Mutating a nanobody against a VOC domain protein

A phenylalanine in a surface loop is the landmark of this site on the target, a VOC domain-containing protein from unclassified Gammaproteobacteria. Around it lie further hydrophobic residues, a glycine and several acidic side chains. The binder is a nanobody of 117 residues, and both chains are numbered sequentially, without an antibody numbering scheme. All structures and effects described here are predictions from a structural model, plausible but untested by experiment.

Target sequence: MKITHATYLVSDELTARRFLSKVFGFVVIEEGLTVDGKKFLALGAPGGAGVQVQVIETKAQADLSERKRAEGIVDFIVEVTDVYACCKKVVDFGLFVRREPVKAPYGITAIFEDPFGNLWDLVQRSTPERNN

Starting nanobody: DVQLVESGGGVVQPGGSLRLSCVASGYTFSITAAGWYRQAPGKEREKVAHIYGIGFTYYADSAKGRFTISRDESKNTVYLQMNSLRPEDTAAYYCRAGFKGSFSSYWGQGTLVTVSS

Predicted starting complex, target first:
């Protein structure tokens, strides 16, 4: 068994698609309708896990989303080949880097704010035998 | 030496309008991101509006339909048009901007908006 999707709660689908595509190179990996006729949309790396884009429809969902941001909770941790290159894509898209790339025992890490105020943690891991 | 200078705050009656300006100087590259934030006494700072590098916008629910963010690329200036102002909009308003070629973002010193009878 494996986790295939994580929920990505957003206020606008088109903005989410633009962001995921331009910053991460994500593509549509699954789409269709649920049994209830609601839209289902997932973006991710080809053959990999992804995020299910879910548009906020209720006040309860909006309150949940806002509370999560107020608590500073990171939505996703994404392993990338080059944290600096990814942060450049973040800035070029027009987003803010919350924590600039820094070295840590496990690699290089940065945090940025996505279009909806969600926090994303980028990790470029060290080689398996050493932490540099 | 990047500076962001806000202007256009002041005292206004409920239902009134104000236009805030944020002028960026000291940086040689264009603004890639800009936003307006506000903080009322005793409250946490909140994002009010944001304009992205390709021109689309975000508004907090409390601002939708009343506030409009825009920018003039030729003047390195970002605006917040605030209409139908309410006492709850009373706060210090801060501009935040990021620039092409930098991971840093910068804050202005703030401009005070007071909405009262």
């Amino acid at each position: 068994m494996k986790i295939t999707h994580a929920t990505y709660l957003v206020s606008d689908e088109l903005t989410a698609r633009r962001f995921l595509s331009k910053v991460f190179g994500f593509v549509v990996i699954e789409e269709g309708l649920t049994v209830d006729g609601k839209k289902f949309l997932a973006l991710g790396a080809p053959g990999g896990a992804g995020v299910q884009v879910q548009v906020i429809e209720t006040k309860a969902q909006a309150d949940l989303s806002e509370r999560k941001r107020a608590e500073g909770i990171v939505d996703f941790i994404v392993e990338v080949t080059d944290v600096y290159a990814c942060c450049k894509k973040v800035v070029d898209f027009g987003l803010f880097v919350r924590r600039e790339p820094v070295k840590a025992p496990y690699g290089i890490t940065a945090i940025f704010e996505d279009p909806f105020g969600n926090l994303w943690d980028l990790v470029q891991r060290s080689t398996p035998e050493r932490n540099n | 030496d990047v500076q962001l200078v806000e202007s256009g705050g002041g005292v206004v009656q409920p239902g009134g309008s104000l236009r805030l300006s944020c002028v960026a100087s000291g940086y040689t590259f264009s603004i890639t991101a800009a936003g307006w934030y506000r903080q009322a006494p005793g409250k946490e700072r909140e994002k009010v509006a944001h304009i992205y590098g390709i021109g689309f916008t975000y508004y907090a629910d409390s601002a939708k339909g009343r506030f409009t963010i825009s920018r003039d690329e030729s003047k390195n200036t970002v605006y917040l048009q605030m209409n139908s102002l309410r006492p709850e909009d009373t706060a210090a308003y801060y501009c935040r901007a990021g620039f092409k070629g930098s991971f840093s973002s910068y804050w202005g010193q703030g401009t005070l908006v007071t909405v009262s009878s």

At the start, the binder's Ala33, His50, Arg96 and Ser105 surround that landmark, the target's Phe96. The binder's Thr32 and His50 hydrogen-bond to the target backbone at Val91 and Gly94, respectively. Each round mutates the current lead, initially this design, and is judged against it.

The first round, A34G in CDR1, leaves computed binding about the same. The binder's Ala34 only grazes the target's Phe96, and glycine makes no lasting contact, so the methyl group seems to contribute little. The lead is unchanged.

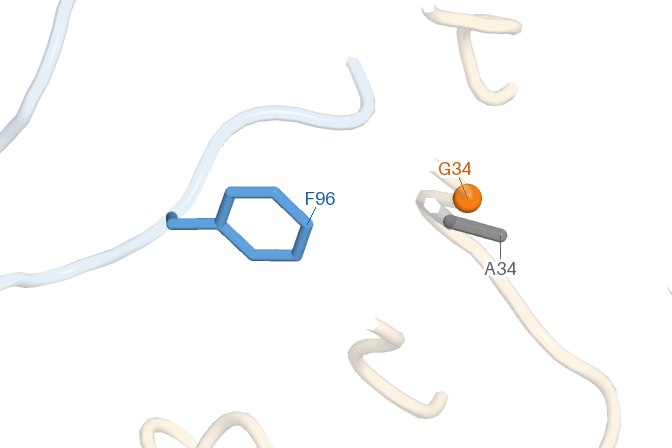
A34G beside the target's Phe96, with the old side chain in gray, the new one in orange and target residues in blue. These views use one predicted model apiece and draw its polar contacts as dashes; the text counts only contacts that most of the models share.

S105V in CDR3 brings a large predicted loss. The binder's Ser105 rests against the target's Phe96, whereas the valine variant cannot be placed with confidence. A hydrophobic group might seem to suit an aromatic neighbor, but the branched side chain may not fit here.

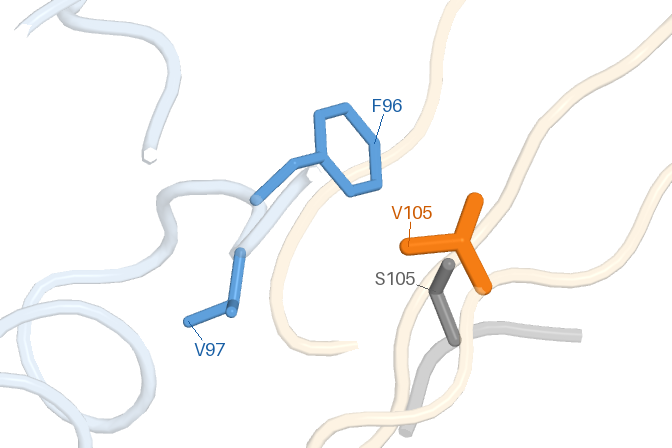
S105V with the target's Phe96 and Val97.

With F56W in CDR2, computed binding goes down. The binder's Phe56 lies against the target's Thr15 and Phe93. Tryptophan yields no reliable pose, so it is only a guess that its larger ring system is too bulky.

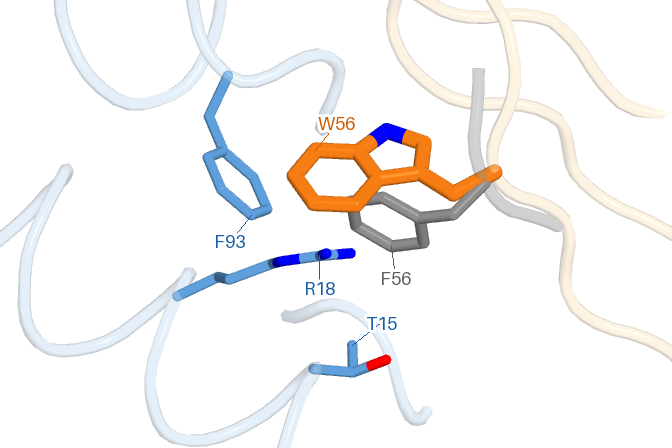
F56W, laid onto the earlier design's pose, with the target's Thr15, Arg18 and Phe93.

S102F in CDR3 ranks lower. The binder's Ser102 just brushes the target's Val91, and the variant's placement is uncertain. So faint a contact does not explain the loss.

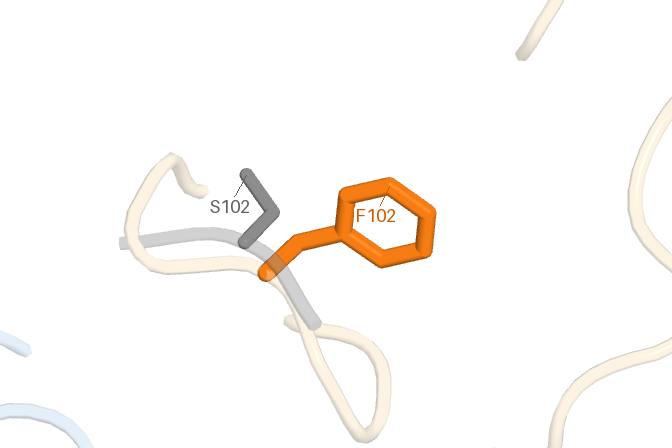
S102F, with no target residue near enough to be drawn.

R96M, also in CDR3, comes out behind in the prediction. The binder's Arg96 lies against the target's Phe96 and forms a salt bridge with its Glu113. Methionine keeps a long side chain but drops the charge, which may be the cause, although the variant has no dependable pose to inspect.

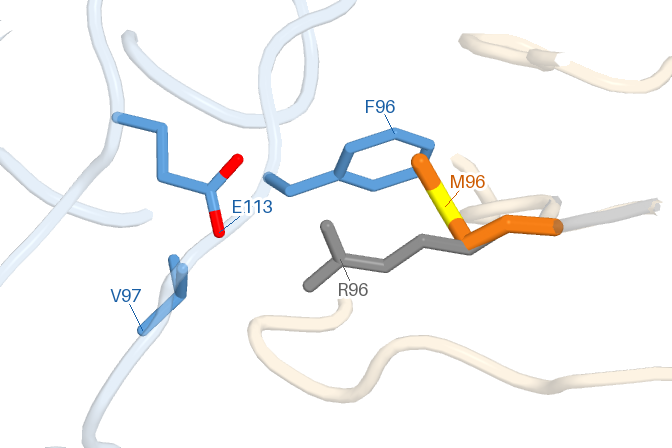
R96M, laid onto the earlier design's pose, with the target's Phe96, Val97 and Glu113.

G53D in CDR2 makes little difference to the ranking. The binder's Gly53 skims the target's Phe93 and Gly94, and aspartate skims only Phe93. This marginal position appears to tolerate a charge without profiting from it, and the starting design remains the lead.

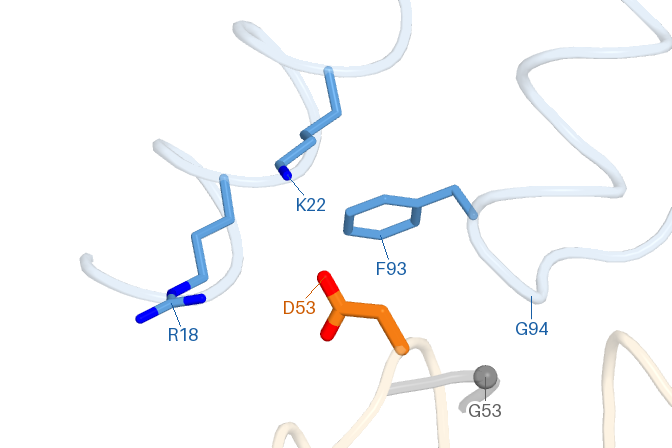
G53D with the target's Arg18, Lys22, Phe93 and Gly94.

Y58S in CDR2 gives a predicted gain and becomes the current lead. Neither tyrosine nor serine holds a steady contact with the target in this comparison, so the contacts leave the improvement unexplained.

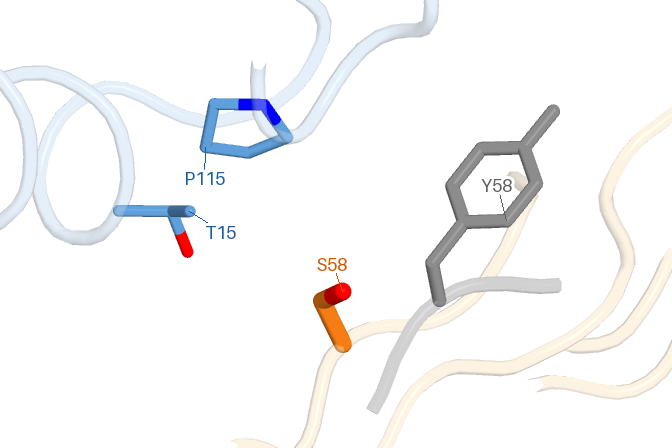
Y58S with the target's Thr15 and Pro115.

Y52A in CDR2 ranks higher and is carried forward. In the current lead, the binder's Tyr52 spreads over the target's Phe93, Gly94, Leu95 and Pro115, while alanine touches only Gly94. Elsewhere, the binder's Ala33 gains the target's Leu95 and its Ile54 gains the target's Phe93. The binder's Phe56 leaves the target's Arg18, and its Glu46 comes near the target's like-charged Glu66. Removing the ring plausibly lets neighboring residues settle closer, a reminder that a side chain with many contacts can still be in the way.

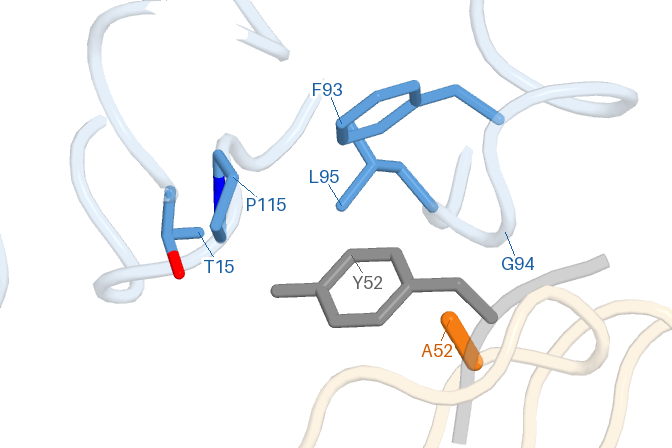
Y52A with the target's Thr15, Phe93, Gly94, Leu95 and Pro115.

After H50F in CDR2, computed binding is essentially level, and the mutation is not kept. Phenylalanine gives up the histidine's hydrogen bond to the target's Gly94 backbone, but extends its packing from the target's Phe96 to Leu95 and Pro115. The binder's Gly53 now bonds to that glycine, backbone to backbone. Among other shifts, the binder's Thr32 stops packing against the target's Val91, and its Lys100 loses a salt bridge to the target's Asp92. Gains and losses appear to cancel.

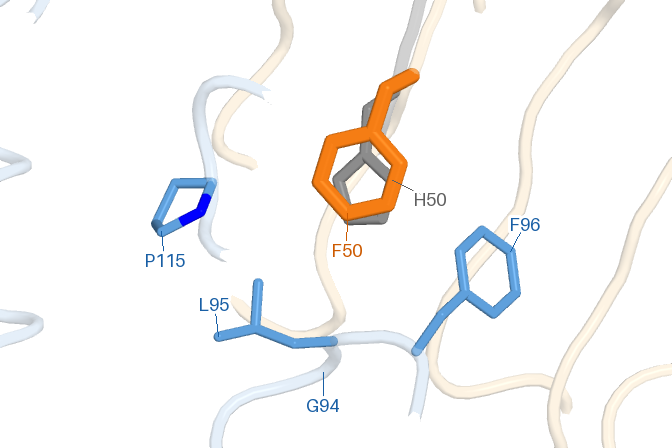
H50F with the target's Gly94, Leu95, Phe96 and Pro115.

R96Q sends computed binding sharply down. Glutamine still touches the target's Phe96 and removes a like-charge approach to its Arg98, but the salt bridge to the target's Glu113 is gone, as is that between the binder's Lys100 and the target's Asp92. Together with the methionine result, this suggests that the positive charge matters.

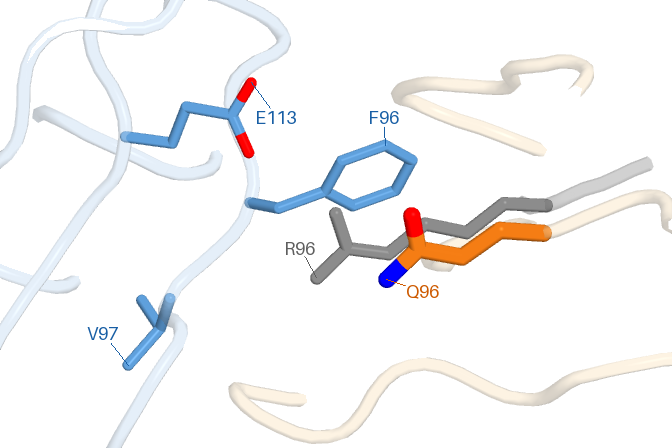
R96Q with the target's Phe96, Val97 and Glu113.

A33Y in CDR1 falls far behind in the prediction. The binder's Ala33 nestles against the target's Gly94, Leu95 and Phe96, and the tyrosine variant finds no convincing pose. A space that suits a methyl group probably cannot hold a ring.

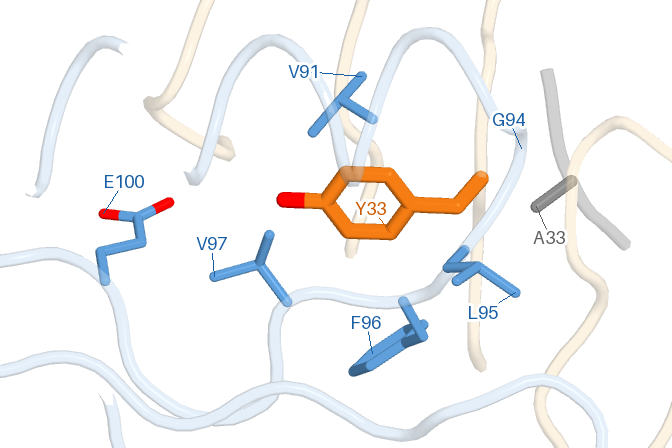
A33Y with the target's Val91, Gly94, Leu95, Phe96, Val97 and Glu100.

S58L comes out ahead in the prediction and becomes the current lead. The binder's Ser58, which by now hydrogen-bonds to the target's Pro115 backbone, gives way to a leucine packed against Pro115 and Phe116. Covering these nonpolar side chains seems worth more than the hydrogen bond. Hydrophobic bulk alone is evidently not enough, since the original tyrosine made no steady contact, albeit while the binder still had Tyr52.

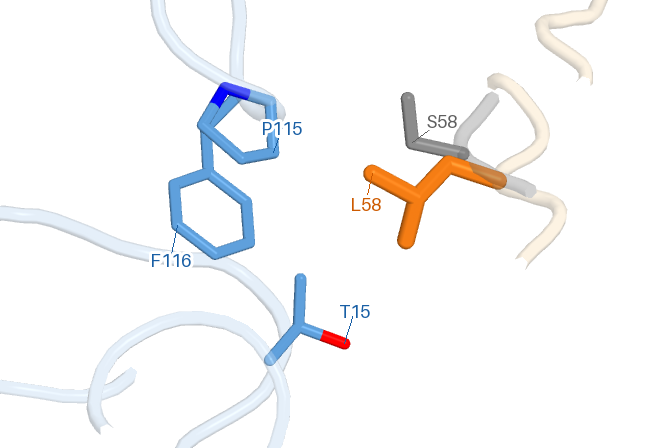
S58L with the target's Thr15, Pro115 and Phe116.

F103I in CDR3 produces a predicted loss. The binder's Phe103 sits among the target's Tyr84, Cys87, Val97, Glu100 and Pro101. Isoleucine picks up the target's Val91 but loses Tyr84 and Val97, while the binder's Ala33 and Leu58 part from the target's Leu95 and Phe116, respectively. A broad, flat ring likely fills this hollow better than a branched chain.

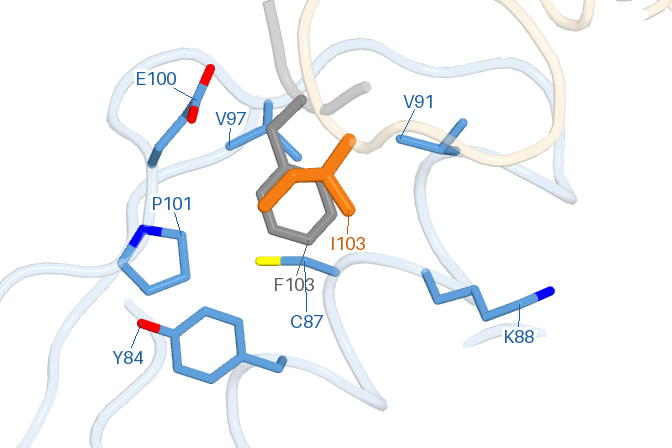
F103I with the target's Tyr84, Cys87, Lys88, Val91, Val97, Glu100 and Pro101.

S105K ranks far lower. Lysine trades the serine's contact with the target's Phe96 for a hydrogen bond to its Arg98 backbone. The binder's Lys47 gains a salt bridge to the target's Glu113 and its Phe103 reaches the target's Val91, but its Ala33 loses the target's Leu95. Since valine also fared badly, the position seems to need a small side chain.

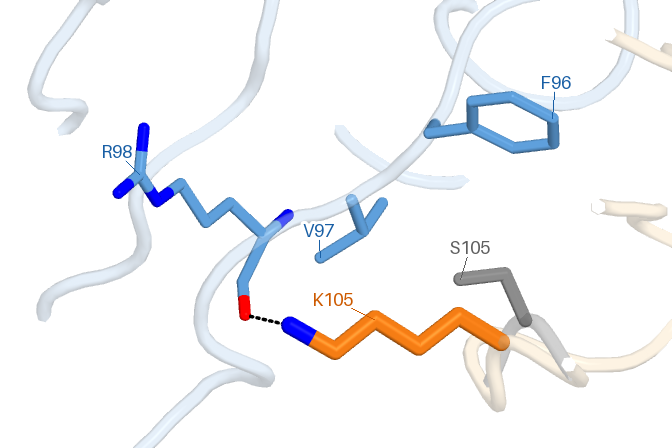
S105K with the target's Phe96, Val97 and Arg98.

R96Q, now made in the lead carrying Leu58, again gives a large predicted loss. Glutamine keeps its contact with the target's Phe96, and the only change seen is the missing salt bridge to its Glu113. This strengthens the inference that the charge pair itself is important.

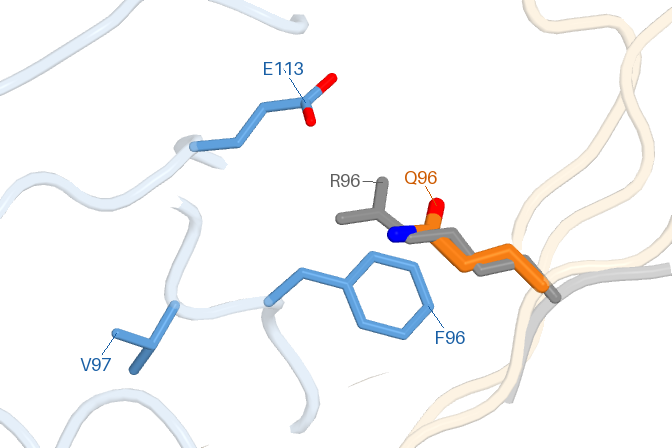
R96Q in the Leu58 background, with the target's Phe96, Val97 and Glu113.

Computed binding drops with A52T. Threonine touches the target's Gly94 just as alanine does, but the binder's Ile54 and Phe56 both lose the target's Phe93, and Phe56 also loses the target's Pro115. As tyrosine also ranked below alanine, extra bulk here may keep CDR2 from seating fully.

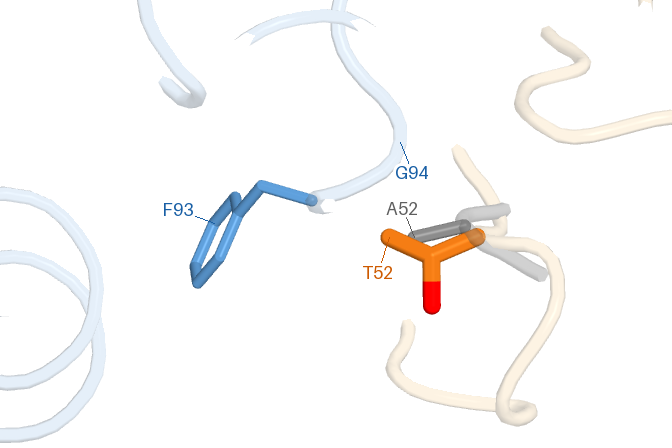
A52T with the target's Phe93 and Gly94.

F99R in CDR3 ranks lower. The binder's Phe99 only glances off the target's Val91, and arginine makes no stable contact. The interface offers little explanation, though the ring might help to shape CDR3.

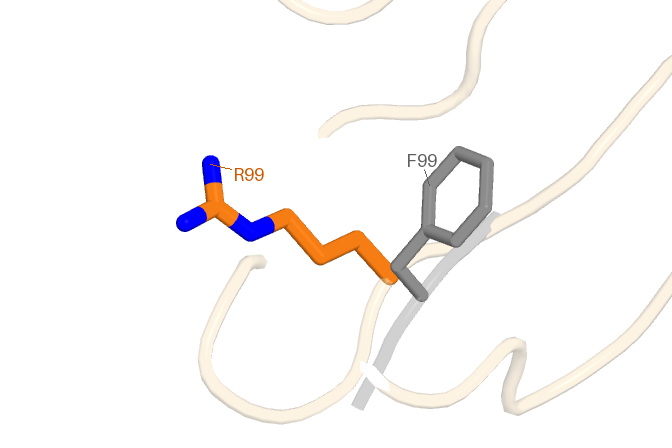
F99R, with no target residue near enough to be drawn.

F56I draws level in the prediction and is not adopted. Isoleucine keeps the phenylalanine's contact with the target's Phe93 but not with its Pro115. The binder's Ile54 loses the target's Phe93, while its Leu58 and Phe103 gain the target's Thr15 and Val91, respectively. Set beside the tryptophan result, this suggests that a moderately sized hydrophobic residue suffices.

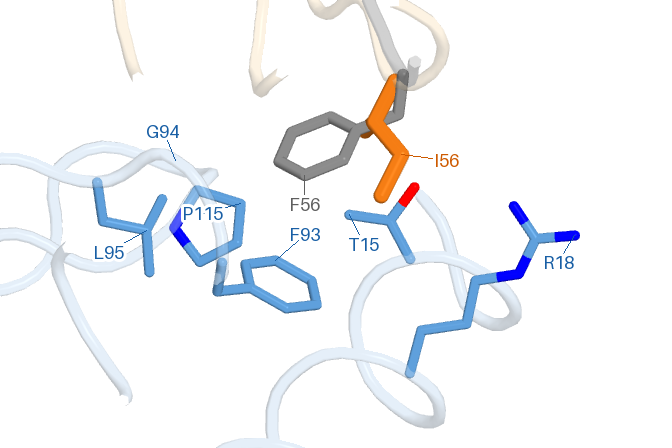
F56I with the target's Thr15, Arg18, Phe93, Gly94, Leu95 and Pro115.

The best design overall carries Y52A and, by way of serine, Y58L. It ranks far above the start, and its interface is predicted with confidence.

Final nanobody: DVQLVESGGGVVQPGGSLRLSCVASGYTFSITAAGWYRQAPGKEREKVAHIAGIGFTLYADSAKGRFTISRDESKNTVYLQMNSLRPEDTAAYYCRAGFKGSFSSYWGQGTLVTVSS

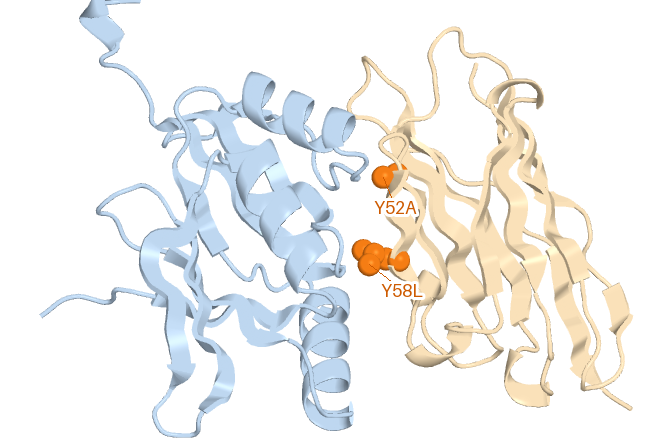
The whole final complex, with the target in pale blue, the binder in pale orange and the side chains that differ from the start as orange spheres.

The predictions favor a binder that fits closely around the target's loop from Gly94 to Phe96, using small side chains at binder positions 33, 52 and 105. They favor arginine at binder position 96, paired with the target's Glu113, and phenylalanine at 103, lying between the target's Tyr84 and Pro101. Leucine at binder position 58 suits the target's Pro115 and Phe116, while position 56 accepts phenylalanine or isoleucine against its Phe93, and position 50 accepts histidine or phenylalanine. The final model also includes hydrogen bonds from the binder's Thr32 and Ser104 to the target's Val91 backbone and Glu100, and salt bridges from the binder's Lys100 and framework Glu44 to the target's Asp92 and Arg67, though none of these binder positions was mutated. The changes the predictions argue against are enlarging the binder's small residues at 33, 52 and 105, neutralizing its Arg96, replacing its Phe103 with isoleucine, and introducing tryptophan at 56, arginine at 99 or phenylalanine at 102.